Biochemist: The target is RsfS, a ribosomal silencing factor from Epsilonproteobacteria, and the binder is an 83-residue minibinder.

Target: MGIEKRAKRIKEVIEDKKGENVEIIDTSKGDYFVDRVIVGTSLSDRHTAALLDHLKEKLKPEGEEFLKVQEGEEWIVIDLGDILIHLMTDAYRQKYRIEDFLKELMSGKNE

Starting design: NSEEEMEKAVENVMKAVRKVKEKTGNEKVDDKTLKKIEKHLKKFYNIVGVETFKDLGLIDPILAPLFDEKELKEIKKLLKKLQ

Predicted starting complex, target first:
Amino acid sequence: MGIEKRAKRIKEVIEDKKGENVEIIDTSKGDYFVDRVIVGTSLSDRHTAALLDHLKEKLKPEGEEFLKVQEGEEWIVIDLGDILIHLMTDAYRQKYRIEDFLKELMSGKNE
Amino acid sequence: NSEEEMEKAVENVMKAVRKVKEKTGNEKVDDKTLKKIEKHLKKFYNIVGVETFKDLGLIDPILAPLFDEKELKEIKKLLKKLQ
Repeated sequence: MGIEKRAKRIKEVIEDKKGENVEIIDTSKGDYFVDRVIVGTSLSDRHTAALLDHLKEKLKPEGEEFLKVQEGEEWIVIDLGDILIHLMTDAYRQKYRIEDFLKELMSGKNE
Repeated sequence: NSEEEMEKAVENVMKAVRKVKEKTGNEKVDDKTLKKIEKHLKKFYNIVGVETFKDLGLIDPILAPLFDEKELKEIKKLLKKLQ
């Protein structure tokens, strides 16, 4: 399954468990360390953990390898090798502006 | 001035990163990767400002794909001492 289809599948799984404002950012233009970043908003610390469990339940049987999972209360980072997933409460998503950082990083590809 | 403040904040992260890379022998982080990390940290600082940049959680978007959990904890520990 190609990376674009895998990213869409991950988005669907997050949305199925009521993750909000799920965005896929194409980071494959050579100035970042993975090829896709997915950011989803959780409603609470408990919901953030539930999203992680749901992703493991749905994606591991489909062949995804969870190489690294970094668990905080309001922010979980999941490394699938070529895809990085951020699960964050709205407060953390607004504070750290990860999408803005990644989009600005990608806009400077013409160095 | 604000450029000097950014340079110092980014250099503190780079000192911690280099020390942990050297201690663990992390081969994923070569000199070219170190330059990319520094470039990305400067961009991140300019977006979020000094207070949010110094929050240890912010290095995860840049460092998480490059360092394991033990290394990330050590980087954060060293950075607290430098700040």

How does it sit?

Structural biologist: Binder helix 2 lies against target F33, F101 and L105. Helix 3 meets target K95 and Y96, while helix 4 reaches F33, K68, W75 and I98. Every structure and change in binding here is computed, not measured. Each round is compared with the working design, the best so far.

Biochemist: Are I47V and T52K predicted to enhance binding?

Structural biologist: No, predicted binding falls sharply. Binder I47 in helix 2 touches target R97, D100, F101 and E104, and T52 in helix 3 meets K95 and Y96. The variant cannot be placed reliably. Valine offers less surface and lysine may repel K95, but either could be responsible.

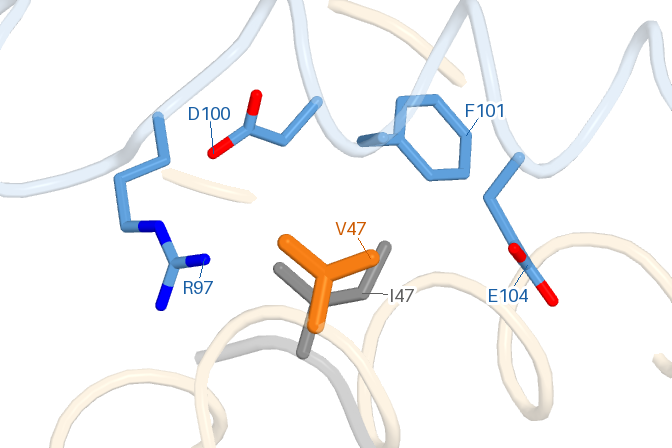
I47V near target R97, D100, F101 and E104, with the old side chain gray, the new one orange and target residues blue. Throughout, dashed lines are the polar contacts of just the one model drawn; a bond that most other predictions lack is treated as absent in the text.

Biochemist: With K39Y and I47Y, does the modelled binder become less sticky?

Structural biologist: Yes, far less sticky in the model, with no dependable arrangement. Tyrosine cannot keep the salt bridge from binder K39 in helix 2 to target D31, and its ring may fit poorly in the space I47 occupies.

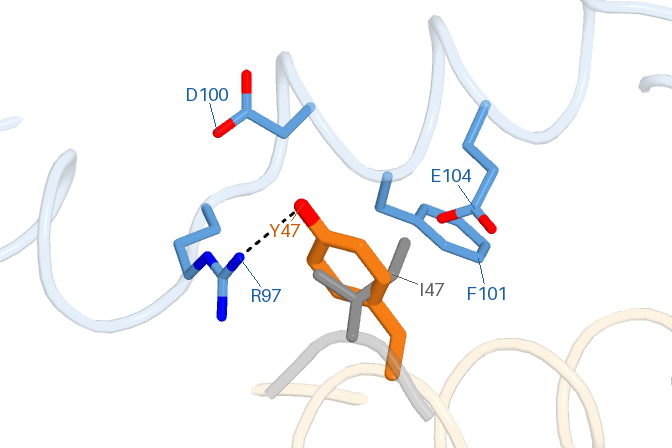
I47Y near target R97, D100, F101 and E104.

Biochemist: Do K36R and K43I leave predicted binding intact?

Structural biologist: Yes, and they improve the prediction, so both enter the working design. In helix 2, binder K36 only touches target F33, whereas arginine's broad charged tip adds a salt bridge to D31 and a hydrogen bond to Y32's backbone. Position 43 keeps target F101 and trades L105 for E104; isoleucine plausibly suits the aromatic neighbour. Either replacement could supply the gain.

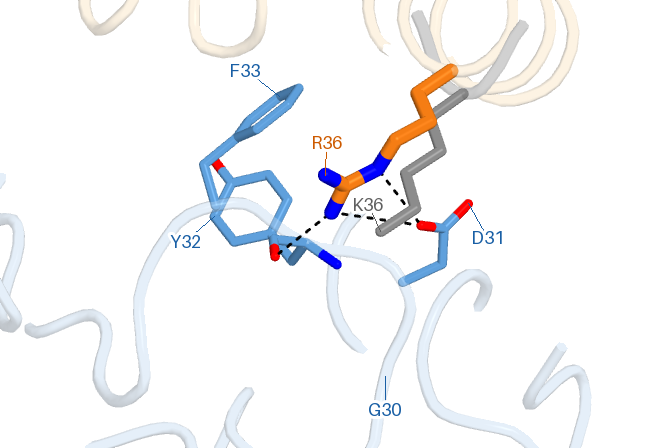
K36R near target D31, Y32 and F33.

Biochemist: Does the F44I, D55K variant show enhanced computed affinity?

Structural biologist: No, it is predicted to be greatly diminished, and its placement is uncertain. Binder F44 in helix 2 nestles against target Y96 and F101, while D55 in helix 3 pairs with K95. The replacements remove an aromatic ring and turn a likely attraction into repulsion.

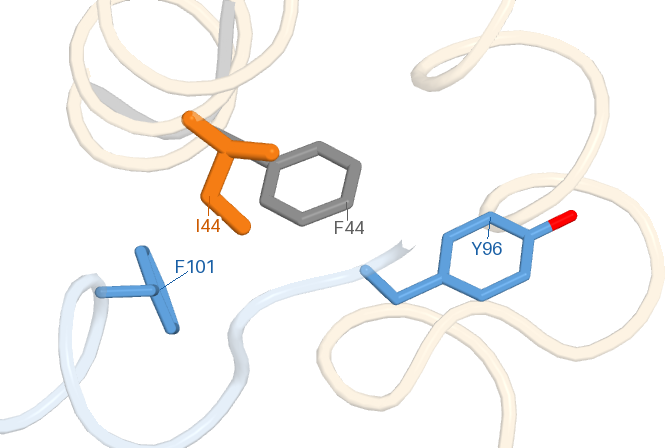
F44I laid onto the earlier design's pose, near target Y96 and F101.

Biochemist: Suppose I43E and P65V were present. Would the model give a poorer binder?

Structural biologist: Yes, a much poorer one is predicted, without a trustworthy complex. Glutamate replaces binder I43's hydrophobic contact with target F101 and may repel E104. Binder P65 in helix 4 touches target L84 and makes a backbone bond to K68, an arrangement valine might disturb.

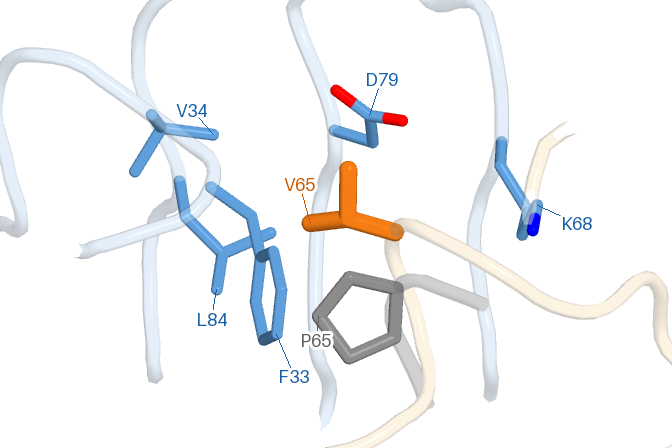
P65V near target F33, K68 and L84.

Biochemist: Could D55W and D60A cost the binder some predicted grip?

Structural biologist: Yes, the modelled grip loosens. Tryptophan gives up binder D55's salt bridge and merely grazes target K95 and Y96. Position 60 in helix 4 only brushes target W75 before, and W75 and V77 after. Binder P65 also loses its bond to K68, though the missing charge pair seems a likely contributor.

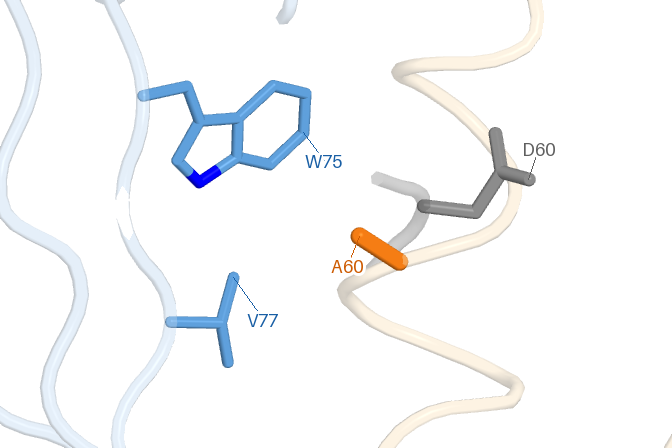
D60A near target W75 and V77.

Biochemist: Do F44S and P65E enhance binding in the model?

Structural biologist: No, they greatly reduce predicted binding and leave the position unresolved. Serine is probably too small to cover target Y96 and F101 as binder F44 does, and glutamate brings charge to where P65 meets the hydrophobic target L84.

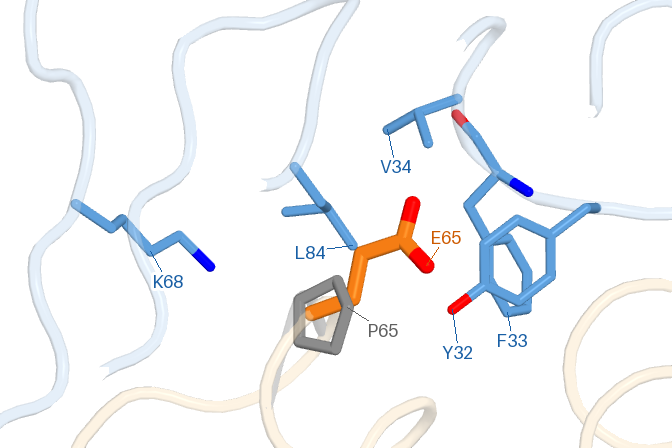
P65E laid onto the earlier design's pose, near target F33, K68 and L84.

Biochemist: Is the binder expected to be less sticky with V48R and L72S?

Structural biologist: Yes, much less sticky by prediction, and no credible complex emerges. Binder V48 in helix 2 rests against target Y96, where a long, positive arginine might crowd the site or repel K95 and R97. Binder L72 in helix 5 hardly reaches target Q70, although serine could weaken the binder's own fold.

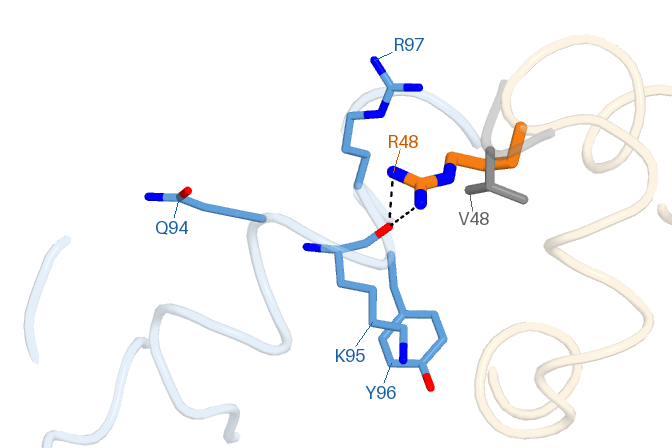
V48R near target K95, Y96 and R97.

Biochemist: Does modelled binding survive P61F and E69Q?

Structural biologist: Yes, it is predicted to improve, and both are kept. Binder position 61 in helix 4 loses its backbone bond to target Y32, but phenylalanine retains W75 and I98 and adds H86, perhaps filling this largely hydrophobic patch better. Position 69 in helix 5 stays marginal near target Q70. Binder D55 also gains a hydrogen bond to Y96, so the ring cannot take sole credit.

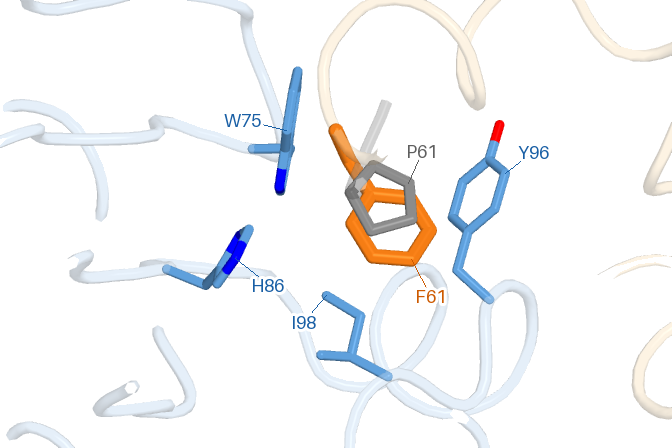
P61F near target W75, H86 and I98.

Biochemist: Do I62L and L66K raise predicted affinity over the working design?

Structural biologist: No, computed affinity is comparable, and neither is kept. In helix 4, leucine weakens binder position 62's contact with target F101. Lysine at 66 still lies against target F33, presumably using its hydrocarbon stem much as leucine uses its side chain.

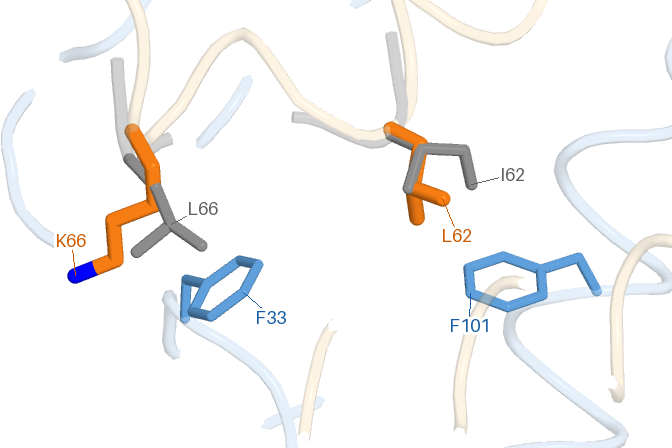
L66K and I62L near target F33 and F101.

Biochemist: Suppose we had H40N and D55V. Is a poorer binder expected?

Structural biologist: Yes, the prediction is poorer. Asparagine keeps the bond from binder H40 in helix 2 to target D31's backbone, along with the F33, F101 and L105 contacts, but loses Y32. Valine at 55 touches target Y96 yet can neither hydrogen-bond to it nor pair with K95. Both losses may matter.

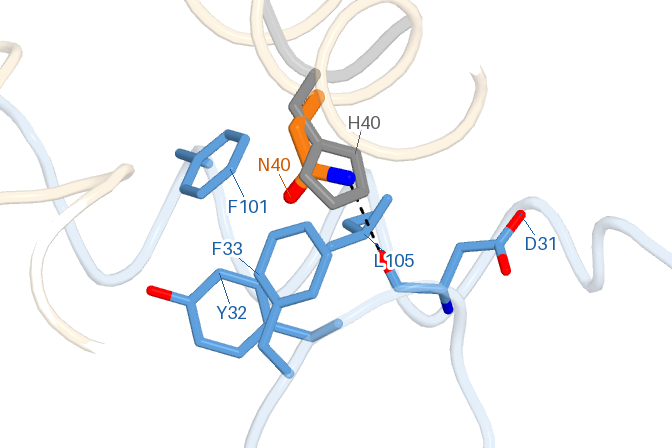
H40N near target D31, Y32, F33, F101 and L105.

Biochemist: Could F44Y and F61Y loosen the modelled grip?

Structural biologist: No, the predicted grip stays about as before, so the working design stands. Binder Y44 keeps its aromatic neighbours, adds target I98 and hydrogen-bonds to Y96's backbone. Binder Y61 bonds to target W75's backbone but leaves H86 and I98 for Q70 and V77. With binder V48 also losing Y96, gains and losses may cancel.

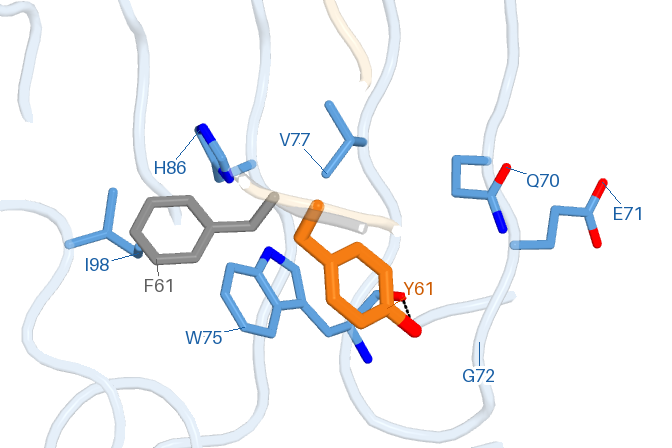
F61Y near target Q70, W75, V77, H86 and I98.

Biochemist: Would K39M and D55R enhance computed binding?

Structural biologist: No, predicted binding drops steeply, with no reliable placement. Both replacements remove salt bridges, from binder K39 to target D31 and from D55 to K95. Arginine also brings positive charge toward K95, as lysine does in the earlier variant.

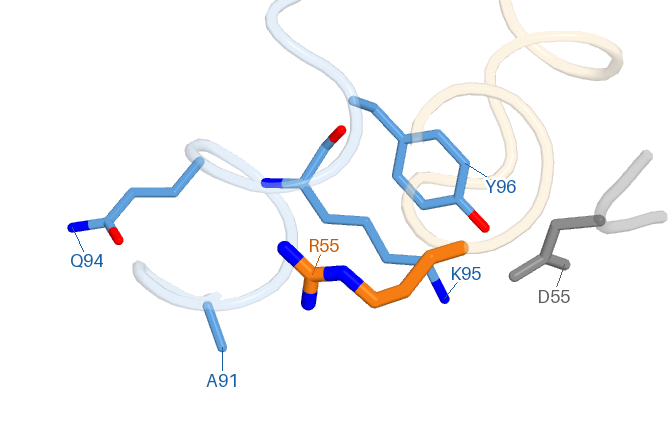
D55R laid onto the earlier design's pose, near target K95 and Y96.

Biochemist: With R36Y and F44Y, does predicted stickiness fall?

Structural biologist: No, the model finds it about equally sticky, and neither is adopted. Binder Y36 still touches target D31 and F33 but lacks arginine's salt bridge and its bond to Y32. Y44 again bonds to target Y96's backbone, possibly compensating.

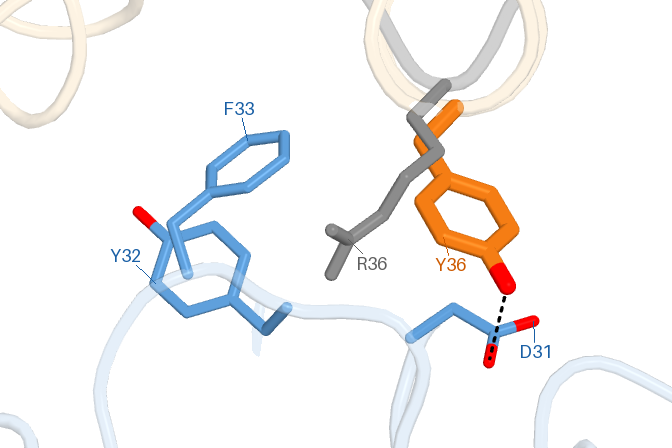
R36Y near target D31, Y32 and F33.

Biochemist: Do P65A and L66A leave computed binding intact?

Structural biologist: No, they impair predicted binding. Binder A65 keeps target F33 and gains a backbone bond to K68, but A66 loses F33 and only skims K68. Binder R36 also loses its bond to Y32. The small alanines probably cover this aromatic loop less well.

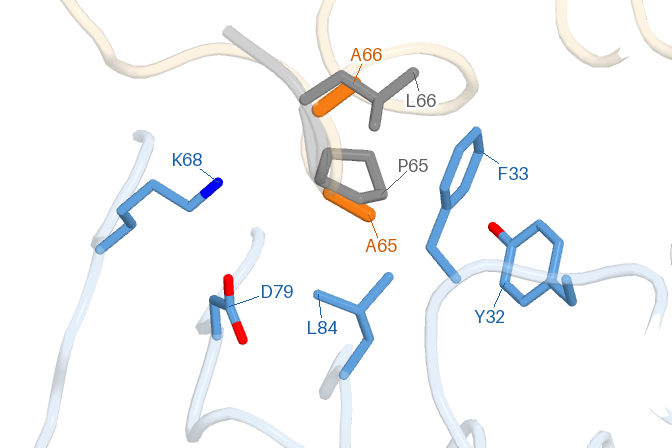
P65A and L66A near target F33, K68 and L84.

Biochemist: Does the R36E, L72Y variant show higher modelled affinity?

Structural biologist: No, predicted affinity is diminished. Binder E36 retains only target F33, losing the links to D31 and Y32 and bringing negative charge near D31. Binder Y72 makes firmer contact with target Q70, apparently not enough to make up for that.

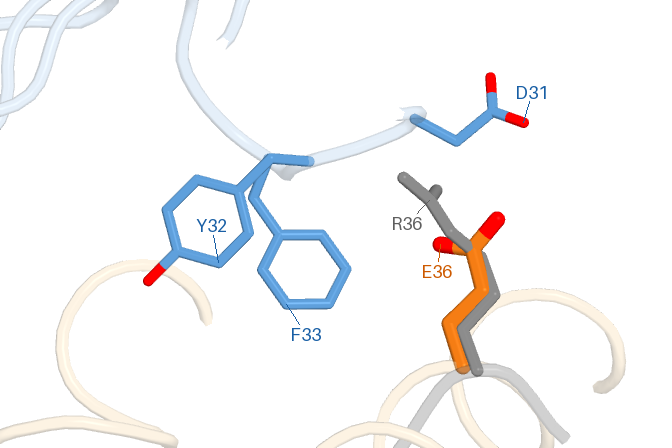
R36E near target D31, Y32 and F33.

Biochemist: Suppose F44Y came with D60N. Would the predicted binder be poorer?

Structural biologist: No, a far better one is predicted, and both join the working design. Binder Y44 bonds to target Y96's backbone and stays against F101. N60 keeps aspartate's hydrogen bond to target Q70 and now settles against W75 and V77, where a neutral amide is probably easier to bury. Binder H40 gains a bond to D31, and F61 a backbone bond to Y32. Since F44Y brings no net gain with its earlier partners, D60N may be important, but it is never tested alone.

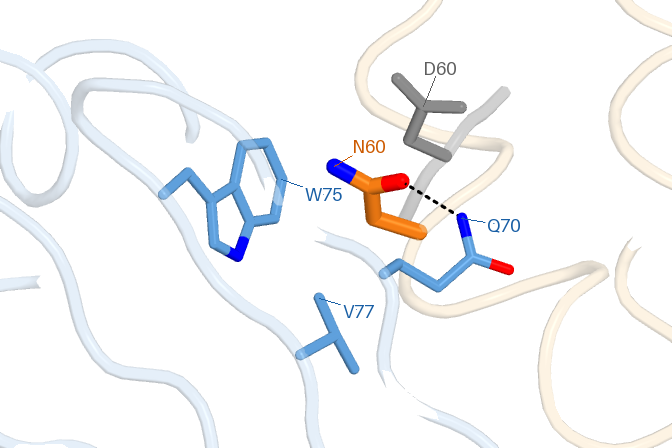
D60N near target Q70, W75 and V77.

Biochemist: Could I47V and T52Q cost any grip in the model?

Structural biologist: Yes, the predicted grip loosens greatly. Binder V47 keeps target R97 and D100 but no longer reaches F101, while Q52 keeps K95 and loses Y96. Binder H40's new bond also disappears. Losing both aromatic contacts could explain the drop, but I47V always comes with a replacement at 52, so their effects remain entangled.

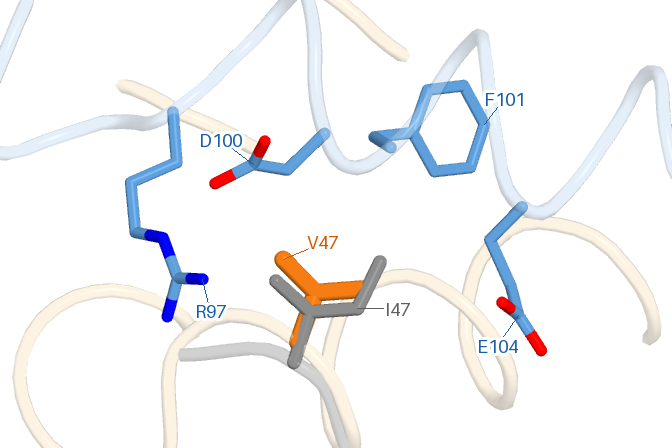
I47V near target R97, D100, F101 and E104.

Biochemist: Are N46K and L58F expected to enhance binding?

Structural biologist: No, predicted binding is essentially unaltered, and neither is kept. Binder positions 46 in helix 2 and 58 in helix 4 make no lasting target contact before or after, which may explain the tolerance.

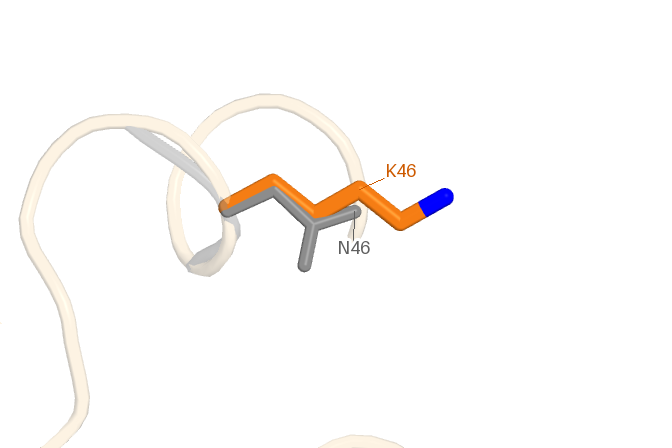
N46K, with no target residue close enough to be drawn.

Biochemist: Which design comes out best?

Structural biologist: The one carrying K36R, K43I, F44Y, D60N, P61F and E69Q. It is predicted to bind far better than the starting design, with a confidently modelled interface.

Final design: NSEEEMEKAVENVMKAVRKVKEKTGNEKVDDKTLKRIEKHLKIYYNIVGVETFKDLGLINFILAPLFDQKELKEIKKLLKKLQ

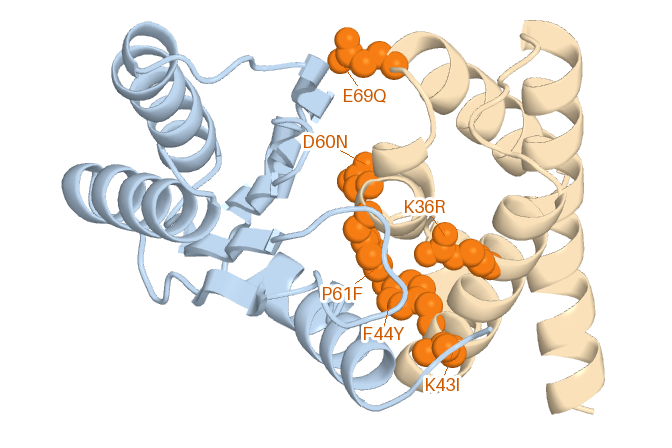
The final complex, with the target pale blue, the binder pale orange and side chains that differ from the start as orange spheres.

Biochemist: What does this target want from a binder?

Structural biologist: The predictions favor covering its aromatic residues and matching the charges around them, though paired replacements make each assignment an inference. Around target F101, they favor binder H40, a hydrophobic 43, isoleucine at 47 and an aromatic 44, where tyrosine can also bond to Y96's backbone. Beside target K95 and Y96, they favor compact V48 and T52, with an acidic 55. Target W75 suits phenylalanine at binder 61 and a neutral hydrogen-bonding side chain at 60. Near target D31 and F33, the preference is for arginine at 36, lysine at 39, proline at 65 and a side chain longer than alanine at 66.

The predictions argue against acids at binder 36, 43 or 65, positive charges at 48, 52 or 55, and shrinking the side chains that reach target F101 and F33.